# Side-chain substitutions in a minibinder against dienelactone hydrolase

The target was a bacterial dienelactone hydrolase protein. Its site combined helices and loops, with many acidic side chains set among hydrophobic ones and a few arginines.

Target sequence: MATVILFHSVRGLRSLERGAAERLSAAGHTVVTPDLYEGRVAGSADAGFALRDEIGWRSLCKRAERAVADLPASAVLGGFSMGAAVAASLWAKRPEAAGVLFLHSIAEIPANARSDVPVEVHLADPDVYEPTDEVAAWSAAAGETPIALEVFTYPGAGHLYTDPTRPDFDAEAARLTWSRVEHFLAAL

Starting binder, a three-helix design of 64 residues: GEIKELIEKNRERVNAVPNPKRRAEEMAVLLRLEEESKKVPGDPESVKKAKQKIREEMRLVFKE

Predicted starting complex, target first:
Amino acid sequence: MATVILFHSVRGLRSLERGAAERLSAAGHTVVTPDLYEGRVAGSADAGFALRDEIGWRSLCKRAERAVADLPASAVLGGFSMGAAVAASLWAKRPEAAGVLFLHSIAEIPANARSDVPVEVHLADPDVYEPTDEVAAWSAAAGETPIALEVFTYPGAGHLYTDPTRPDFDAEAARLTWSRVEHFLAAL
Amino acid sequence: GEIKELIEKNRERVNAVPNPKRRAEEMAVLLRLEEESKKVPGDPESVKKAKQKIREEMRLVFKE
Repeated sequence: MATVILFHSVRGLRSLERGAAERLSAAGHTVVTPDLYEGRVAGSADAGFALRDEIGWRSLCKRAERAVADLPASAVLGGFSMGAAVAASLWAKRPEAAGVLFLHSIAEIPANARSDVPVEVHLADPDVYEPTDEVAAWSAAAGETPIALEVFTYPGAGHLYTDPTRPDFDAEAARLTWSRVEHFLAAL
Repeated sequence: GEIKELIEKNRERVNAVPNPKRRAEEMAVLLRLEEESKKVPGDPESVKKAKQKIREEMRLVFKE
């Protein structure tokens, strides 16, 4: 059983993040899904980028800091796309995180990452938002760190393939992703 | 060199953004990073750090 924080995509806190939280809670975990947009959601990527930019990246990260303040130091840091970058922004200040979960995106690994900290990444392939050469460069850099990394790719799936409300939803890739995430969390 | 190649890859990516207002905003970030990169010394560690900064900032720009 783990405590997990999952930060939402650029579109805001939607049924994607809530459904993931419901699934993982049913598996016995405590899951928190902060609403960094304070009730607002976007119907498109462009509208999401506009909300993110209106609020400002530094402000979003400060909201995330407040959201984790009362969680155990061991809380798993995770997120969907933009939410993975939010989770990563907290990681250097939370070196006791039991694990890190990046969904739909790679994100920064801090210089003080704990040796053998489990990190699991799930990516569509190909993905306009995660170009193959960027993933390769990130993977090479991650190999120079002491983390215990596993990267899963899903050929043919779209960027937010776990989101059943989007046309790029891929039910088989999503099912496999959540099975793997459940195993990841159970092994912590 | 390596920094210029990374800038040009990101320029292609930005030029492919269909929304003109979004494209202009992303291009402004890239142009700032390009200008800053002209000050980077040529030693391997400085180049590595500069490339990492560019990757991080552009990754955030494109993050859905």

All structures and outcomes were computed rather than measured, each effect reflecting how a structure predictor scored the interface. Each step made substitutions in the best binder so far, the incumbent, which was replaced only by a variant that ranked above it.

## Step 1: Glu56Lys/Glu64Tyr

Binder Glu56, in helix 3, lay against the like-charged target Glu108. The terminal Glu64 formed salt bridges with target Arg11 and Arg166. Replacing both left the ranking about the same.

Lys56 still touched Glu108, while Tyr64 kept its backbone hydrogen bonds and rested on target Phe49 and Tyr129. Gains and losses may have cancelled.

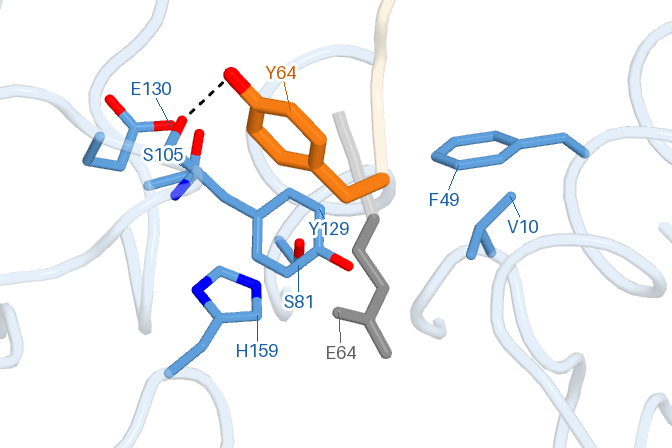
Glu64Tyr near target Val10, Phe49 and Tyr129, with the old side chain gray, the new one orange and target residues blue. In every panel, a dashed line is a polar contact in that particular model; some don't hold up in repeat predictions, and the text doesn't count them.

## Step 2: Glu64Arg

Besides its salt bridges, binder Glu64 touched target Val10, Ala45, Tyr129 and His159. The arginine variant ranked far worse and could not be placed reliably. Repulsion from the target's nearby arginines was a likely cause.

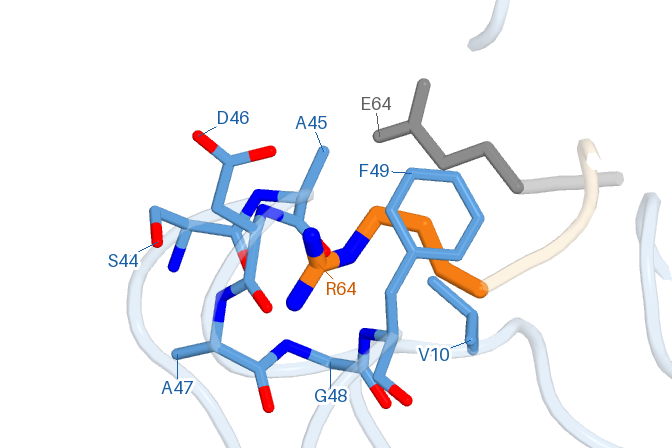
Glu64Arg, laid onto the earlier pose, near target Val10, Ala45 and Phe49.

## Step 3: Leu60Val

Binder Leu60, in helix 3, leaned on target Trp57, and its backbone hydrogen-bonded to target Arg52. Valine scored below the incumbent, with an uncertain binding mode. Being shorter and less suited to helices, it may have reached the tryptophan poorly.

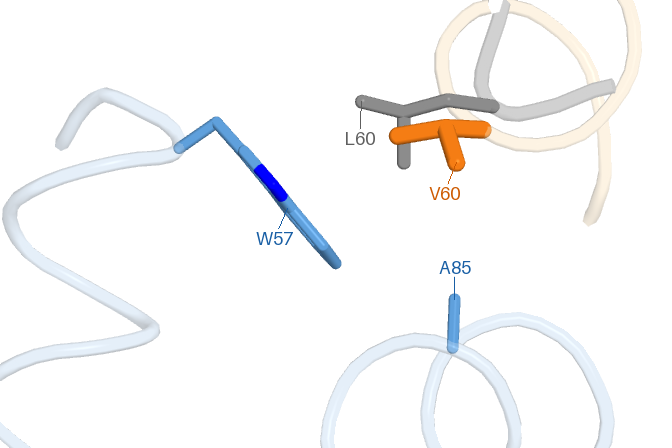
Leu60Val beside target Trp57 and Ala85.

## Step 4: Lys63Ala

In the binder's tail, Lys63 touched target Met82 and Ala85, hydrogen-bonded to Ser105 and the Ile106 backbone, and paired with Glu130. Alanine made little difference to the score and was not kept.

Ala63 retained only the Met82 contact, and binder Arg59 lost its salt bridges. The lysine's polar bonds perhaps only just repaid the cost of taking its charge out of water.

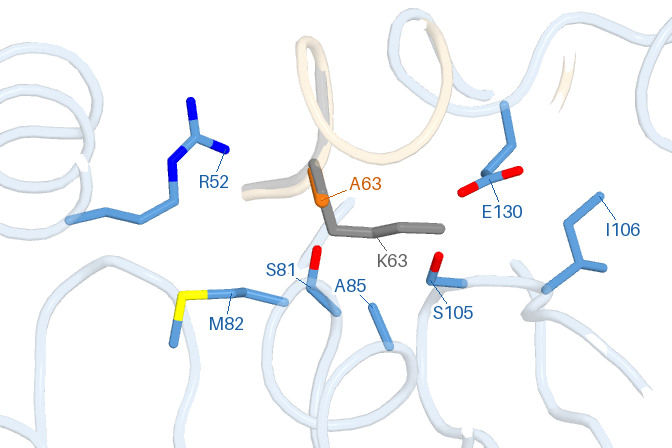
Lys63Ala among target Met82, Ser105 and Glu130.

## Step 5: Phe62Arg

Binder Phe62, at the end of helix 3, only grazed target Phe49 and Tyr129. With arginine the modelled interface improved, and this variant became the incumbent.

Arg62 hydrogen-bonded to the Tyr129 backbone, while binder Arg13 gave up its own bond there and paired with target Asp133 and Glu134. The new donor may have freed Arg13 to engage those acids.

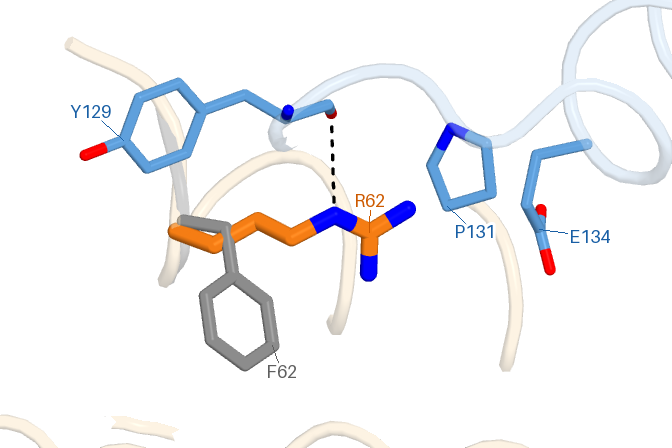
Phe62Arg near target Tyr129, Pro131 and Glu134.

## Step 6: Arg22Ala/Glu64Arg

Binder Arg22, in helix 2, lay on target Phe49 and paired with Asp53, while binder Glu64 paired with target Arg11. The double substitution was far inferior by the score, and no dependable pose emerged. Glu64Arg had been very damaging alone, so the effect of Arg22Ala remained unknown.

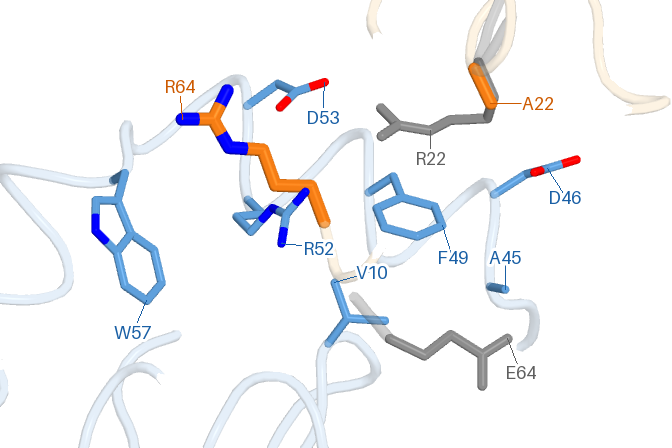
Arg22Ala/Glu64Arg, laid onto the earlier pose, near target Val10, Phe49 and Asp53.

## Step 7: Arg13Lys/Lys63Glu

Binder Arg13, in helix 1, touched target Pro131 and bridged Asp133 and Glu134; binder Lys63 paired with target Glu130. Together the substitutions were predicted to weaken binding greatly, leaving the binder's placement unresolved. Glu130 may have repelled Glu63, or Lys13 may have spanned the acids poorly.

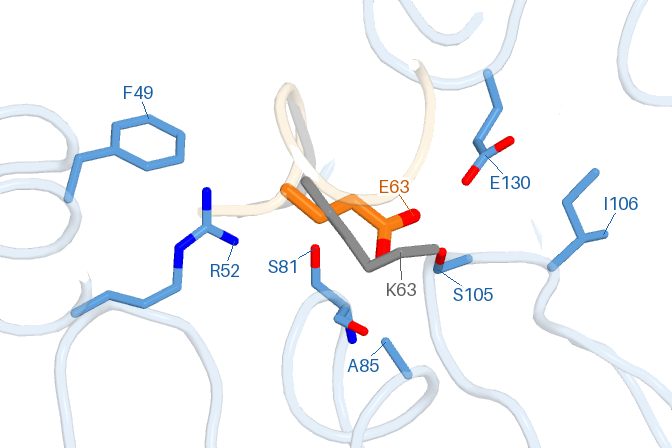
Lys63Glu, laid onto the earlier pose, near target Ser105, Ile106 and Glu130.

## Step 8: Arg62Tyr

Tyrosine replaced binder Arg62, the hydrogen-bond donor to the target's Tyr129 backbone. The modelled interface deteriorated sharply, and its contacts could not be trusted. As phenylalanine had also ranked below arginine, this position seemed to prefer a flexible, positive donor to a ring.

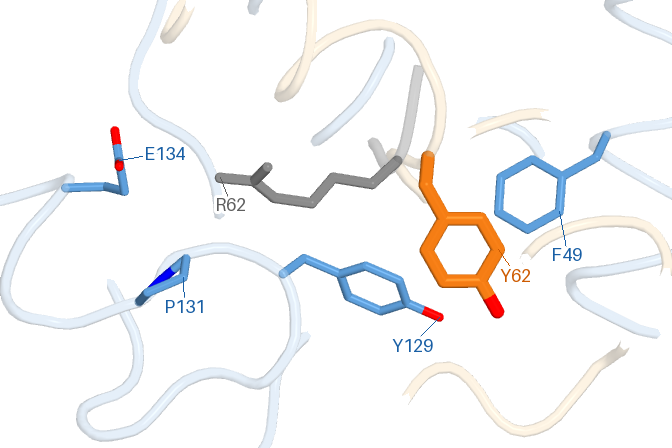
Arg62Tyr near target Phe49, Tyr129 and Pro131.

## Step 9: Arg22Glu

This substitution reversed the charge of binder Arg22, which contacted target Phe49 and Asp53 but also lay near target Arg52. It scored far below the incumbent and gave no reliable structure of the complex. Complementing Asp53 probably mattered more than avoiding Arg52.

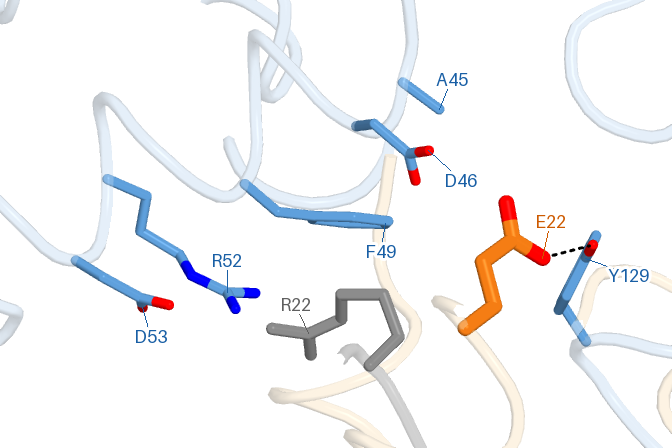
Arg22Glu beside target Phe49, Arg52 and Asp53.

## Step 10: Arg13Tyr

An aromatic ring replaced binder Arg13, the partner of target Asp133 and Glu134. The variant ranked much worse, and its pose was doubtful. A bulky, neutral side chain cannot form salt bridges and presumably suited this acidic patch poorly.

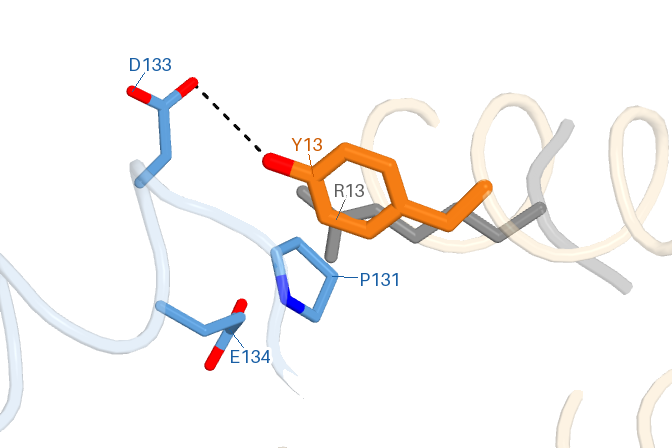
Arg13Tyr beside target Pro131, Asp133 and Glu134.

## Step 11: Arg22Leu/Val61Met

Binder Arg22 engaged target Phe49 and Asp53, whereas Val61, in helix 3, offered only its backbone to target Arg52. A large loss of binding strength was predicted, with no well-defined arrangement. Removal of the Asp53 salt bridge could explain this, although Met61 may have contributed.

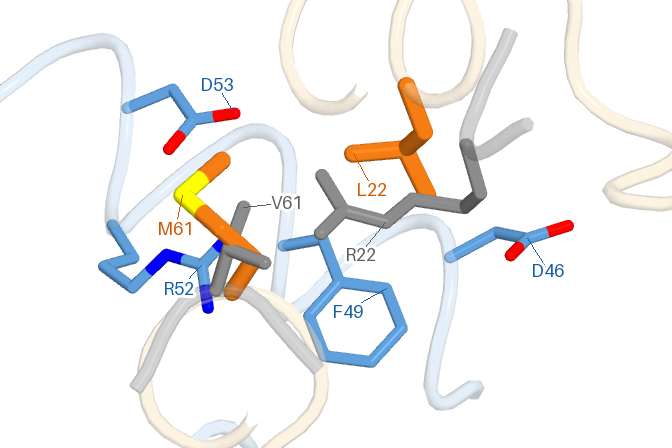
Arg22Leu/Val61Met near target Phe49, Arg52 and Asp53.

## Step 12: Arg13Asn

Binder Arg13, which lay on target Pro131 and reached both Asp133 and Glu134, became a short amide. The result was inferior by the score.

Asn13 kept the Pro131 contact and hydrogen-bonded to Asp133, but the salt bridges at this position disappeared, as did those of binder Lys9 and Lys48. A neutral hydrogen bond apparently replaced charge pairing only in part.

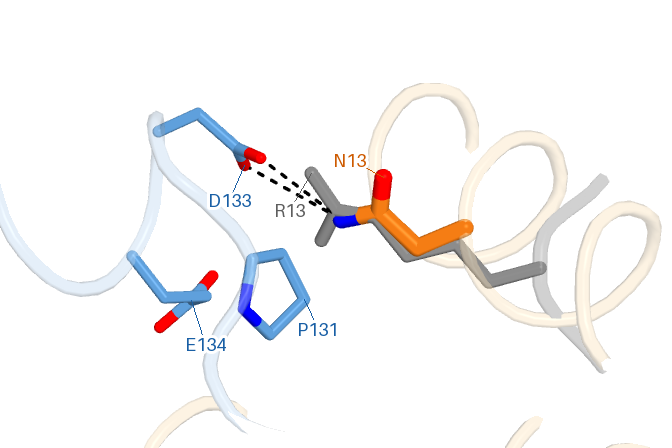
Arg13Asn near target Pro131, Asp133 and Glu134.

## Step 13: Lys63Trp

Binder Lys63 lay among target Ser81, Met82, Ala85 and Ser105. With tryptophan there, the design scored well below the incumbent and could not be positioned with confidence. Since alanine had been tolerated, crowding was a likelier cause than loss of charge.

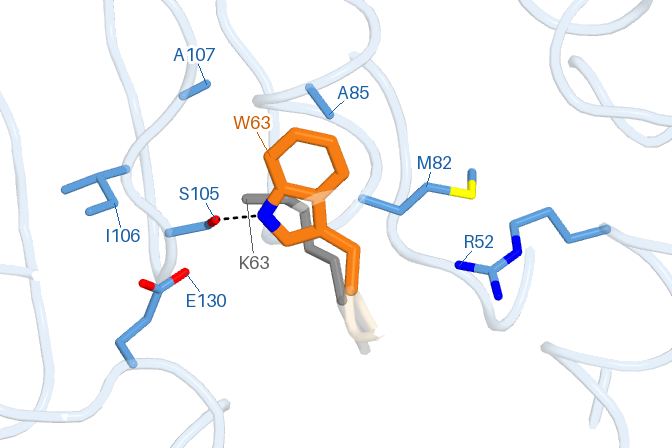
Lys63Trp among target Met82, Ala85 and Ser105.

## Step 14: Glu64Ala

Binder Glu64 paired with target Arg11 and touched Val10, Ala45 and His159. The alanine variant ranked better and took over as incumbent.

Ala64 kept the backbone hydrogen bond to target Val10 and settled against Phe49 and Tyr129. A small nonpolar group may have fitted these surroundings more easily than a charged one, despite the lost salt bridge.

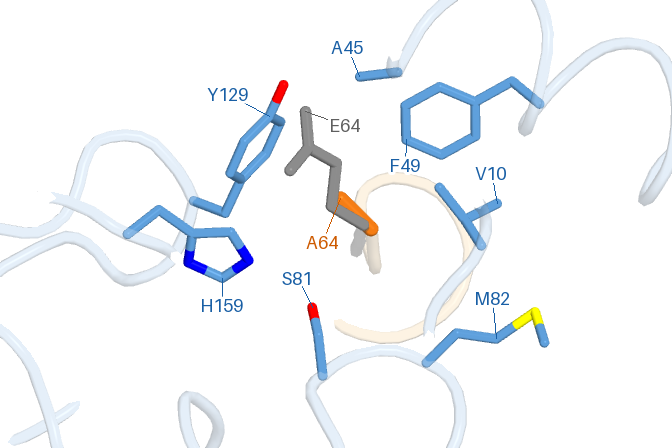
Glu64Ala among target Val10, Phe49 and Tyr129.

## Step 15: Pro20Glu/Glu56Ala

Binder Pro20, in helix 2, had no persistent contact with the target, while Glu56 still adjoined target Glu108. The pair of substitutions was predicted to strengthen binding and was carried forward.

Glu20 likewise found no lasting partner, and Ala56 touched Glu108 without the competing negative charge. Relief of repulsion was plausible, but neither substitution was tested alone.

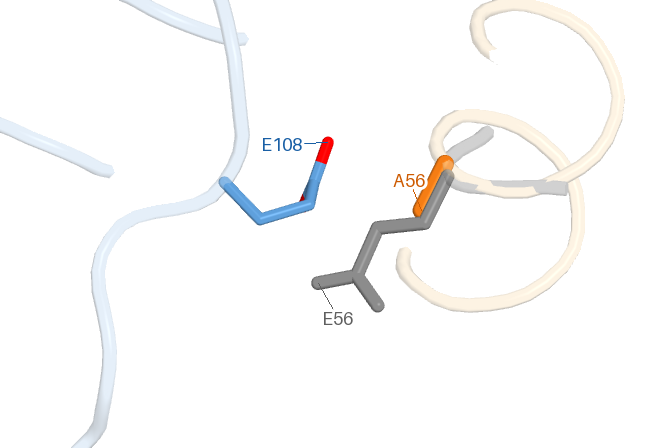
Glu56Ala beside target Glu108.

## Step 16: Lys63Ala

Binder Lys63, still bonded to target Ser105, Ile106 and Glu130, was again shortened to alanine. This time the variant was superior by the score and became the incumbent.

Ala63 kept only a backbone hydrogen bond to target Arg52, so the contacts did not explain the gain. The contrast with step 4 suggested that the effect depended on the substitutions accepted in between.

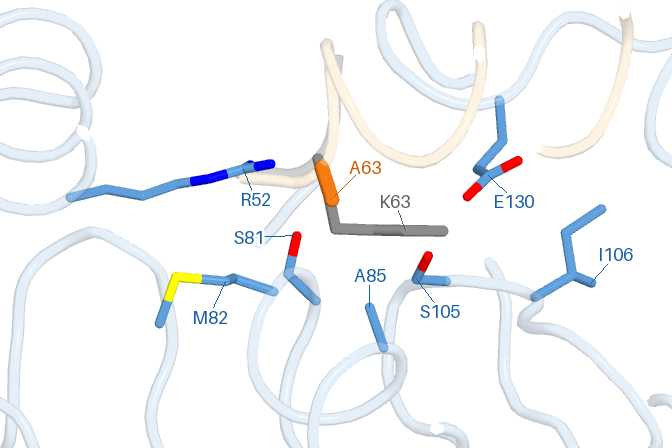
Lys63Ala near target Arg52, Met82 and Glu130.

## The final design and what the target favored

The best design carried Pro20Glu/Glu56Ala/Phe62Arg/Lys63Ala/Glu64Ala. It ranked far better than the start, and its interface was predicted with confidence.

Final sequence: GEIKELIEKNRERVNAVPNEKRRAEEMAVLLRLEEESKKVPGDPESVKKAKQKIRAEMRLVRAA

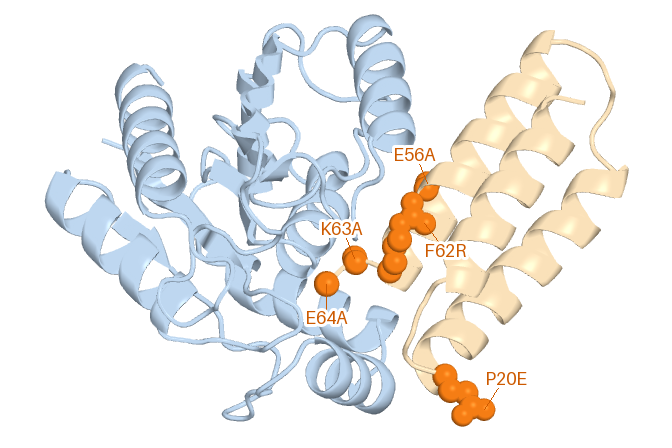
The final complex, with the target pale blue, the binder pale orange and side chains that differ from the start as orange spheres.

The predictions favored positive side chains facing the target's acids, most clearly binder Arg13 at Asp133 and Glu134, and binder Arg22 at Asp53. Binder Lys9, Lys48, Arg55 and Arg59 also formed salt bridges but were never varied. Helix 3 scored best with leucine at position 60 against target Trp57 and arginine at 62 bonded to the target's Tyr129 backbone. A neutral residue at 56 may also have helped.

At binder positions 63 and 64, the predictions ultimately favored small side chains, leaving the backbone to bond with target Arg52, Val10 and Ser81. They disfavored tryptophan at 63, arginine at 64, aromatic rings at 62, valine at 60, and loss of the positive charge at 13 or its reversal at 22.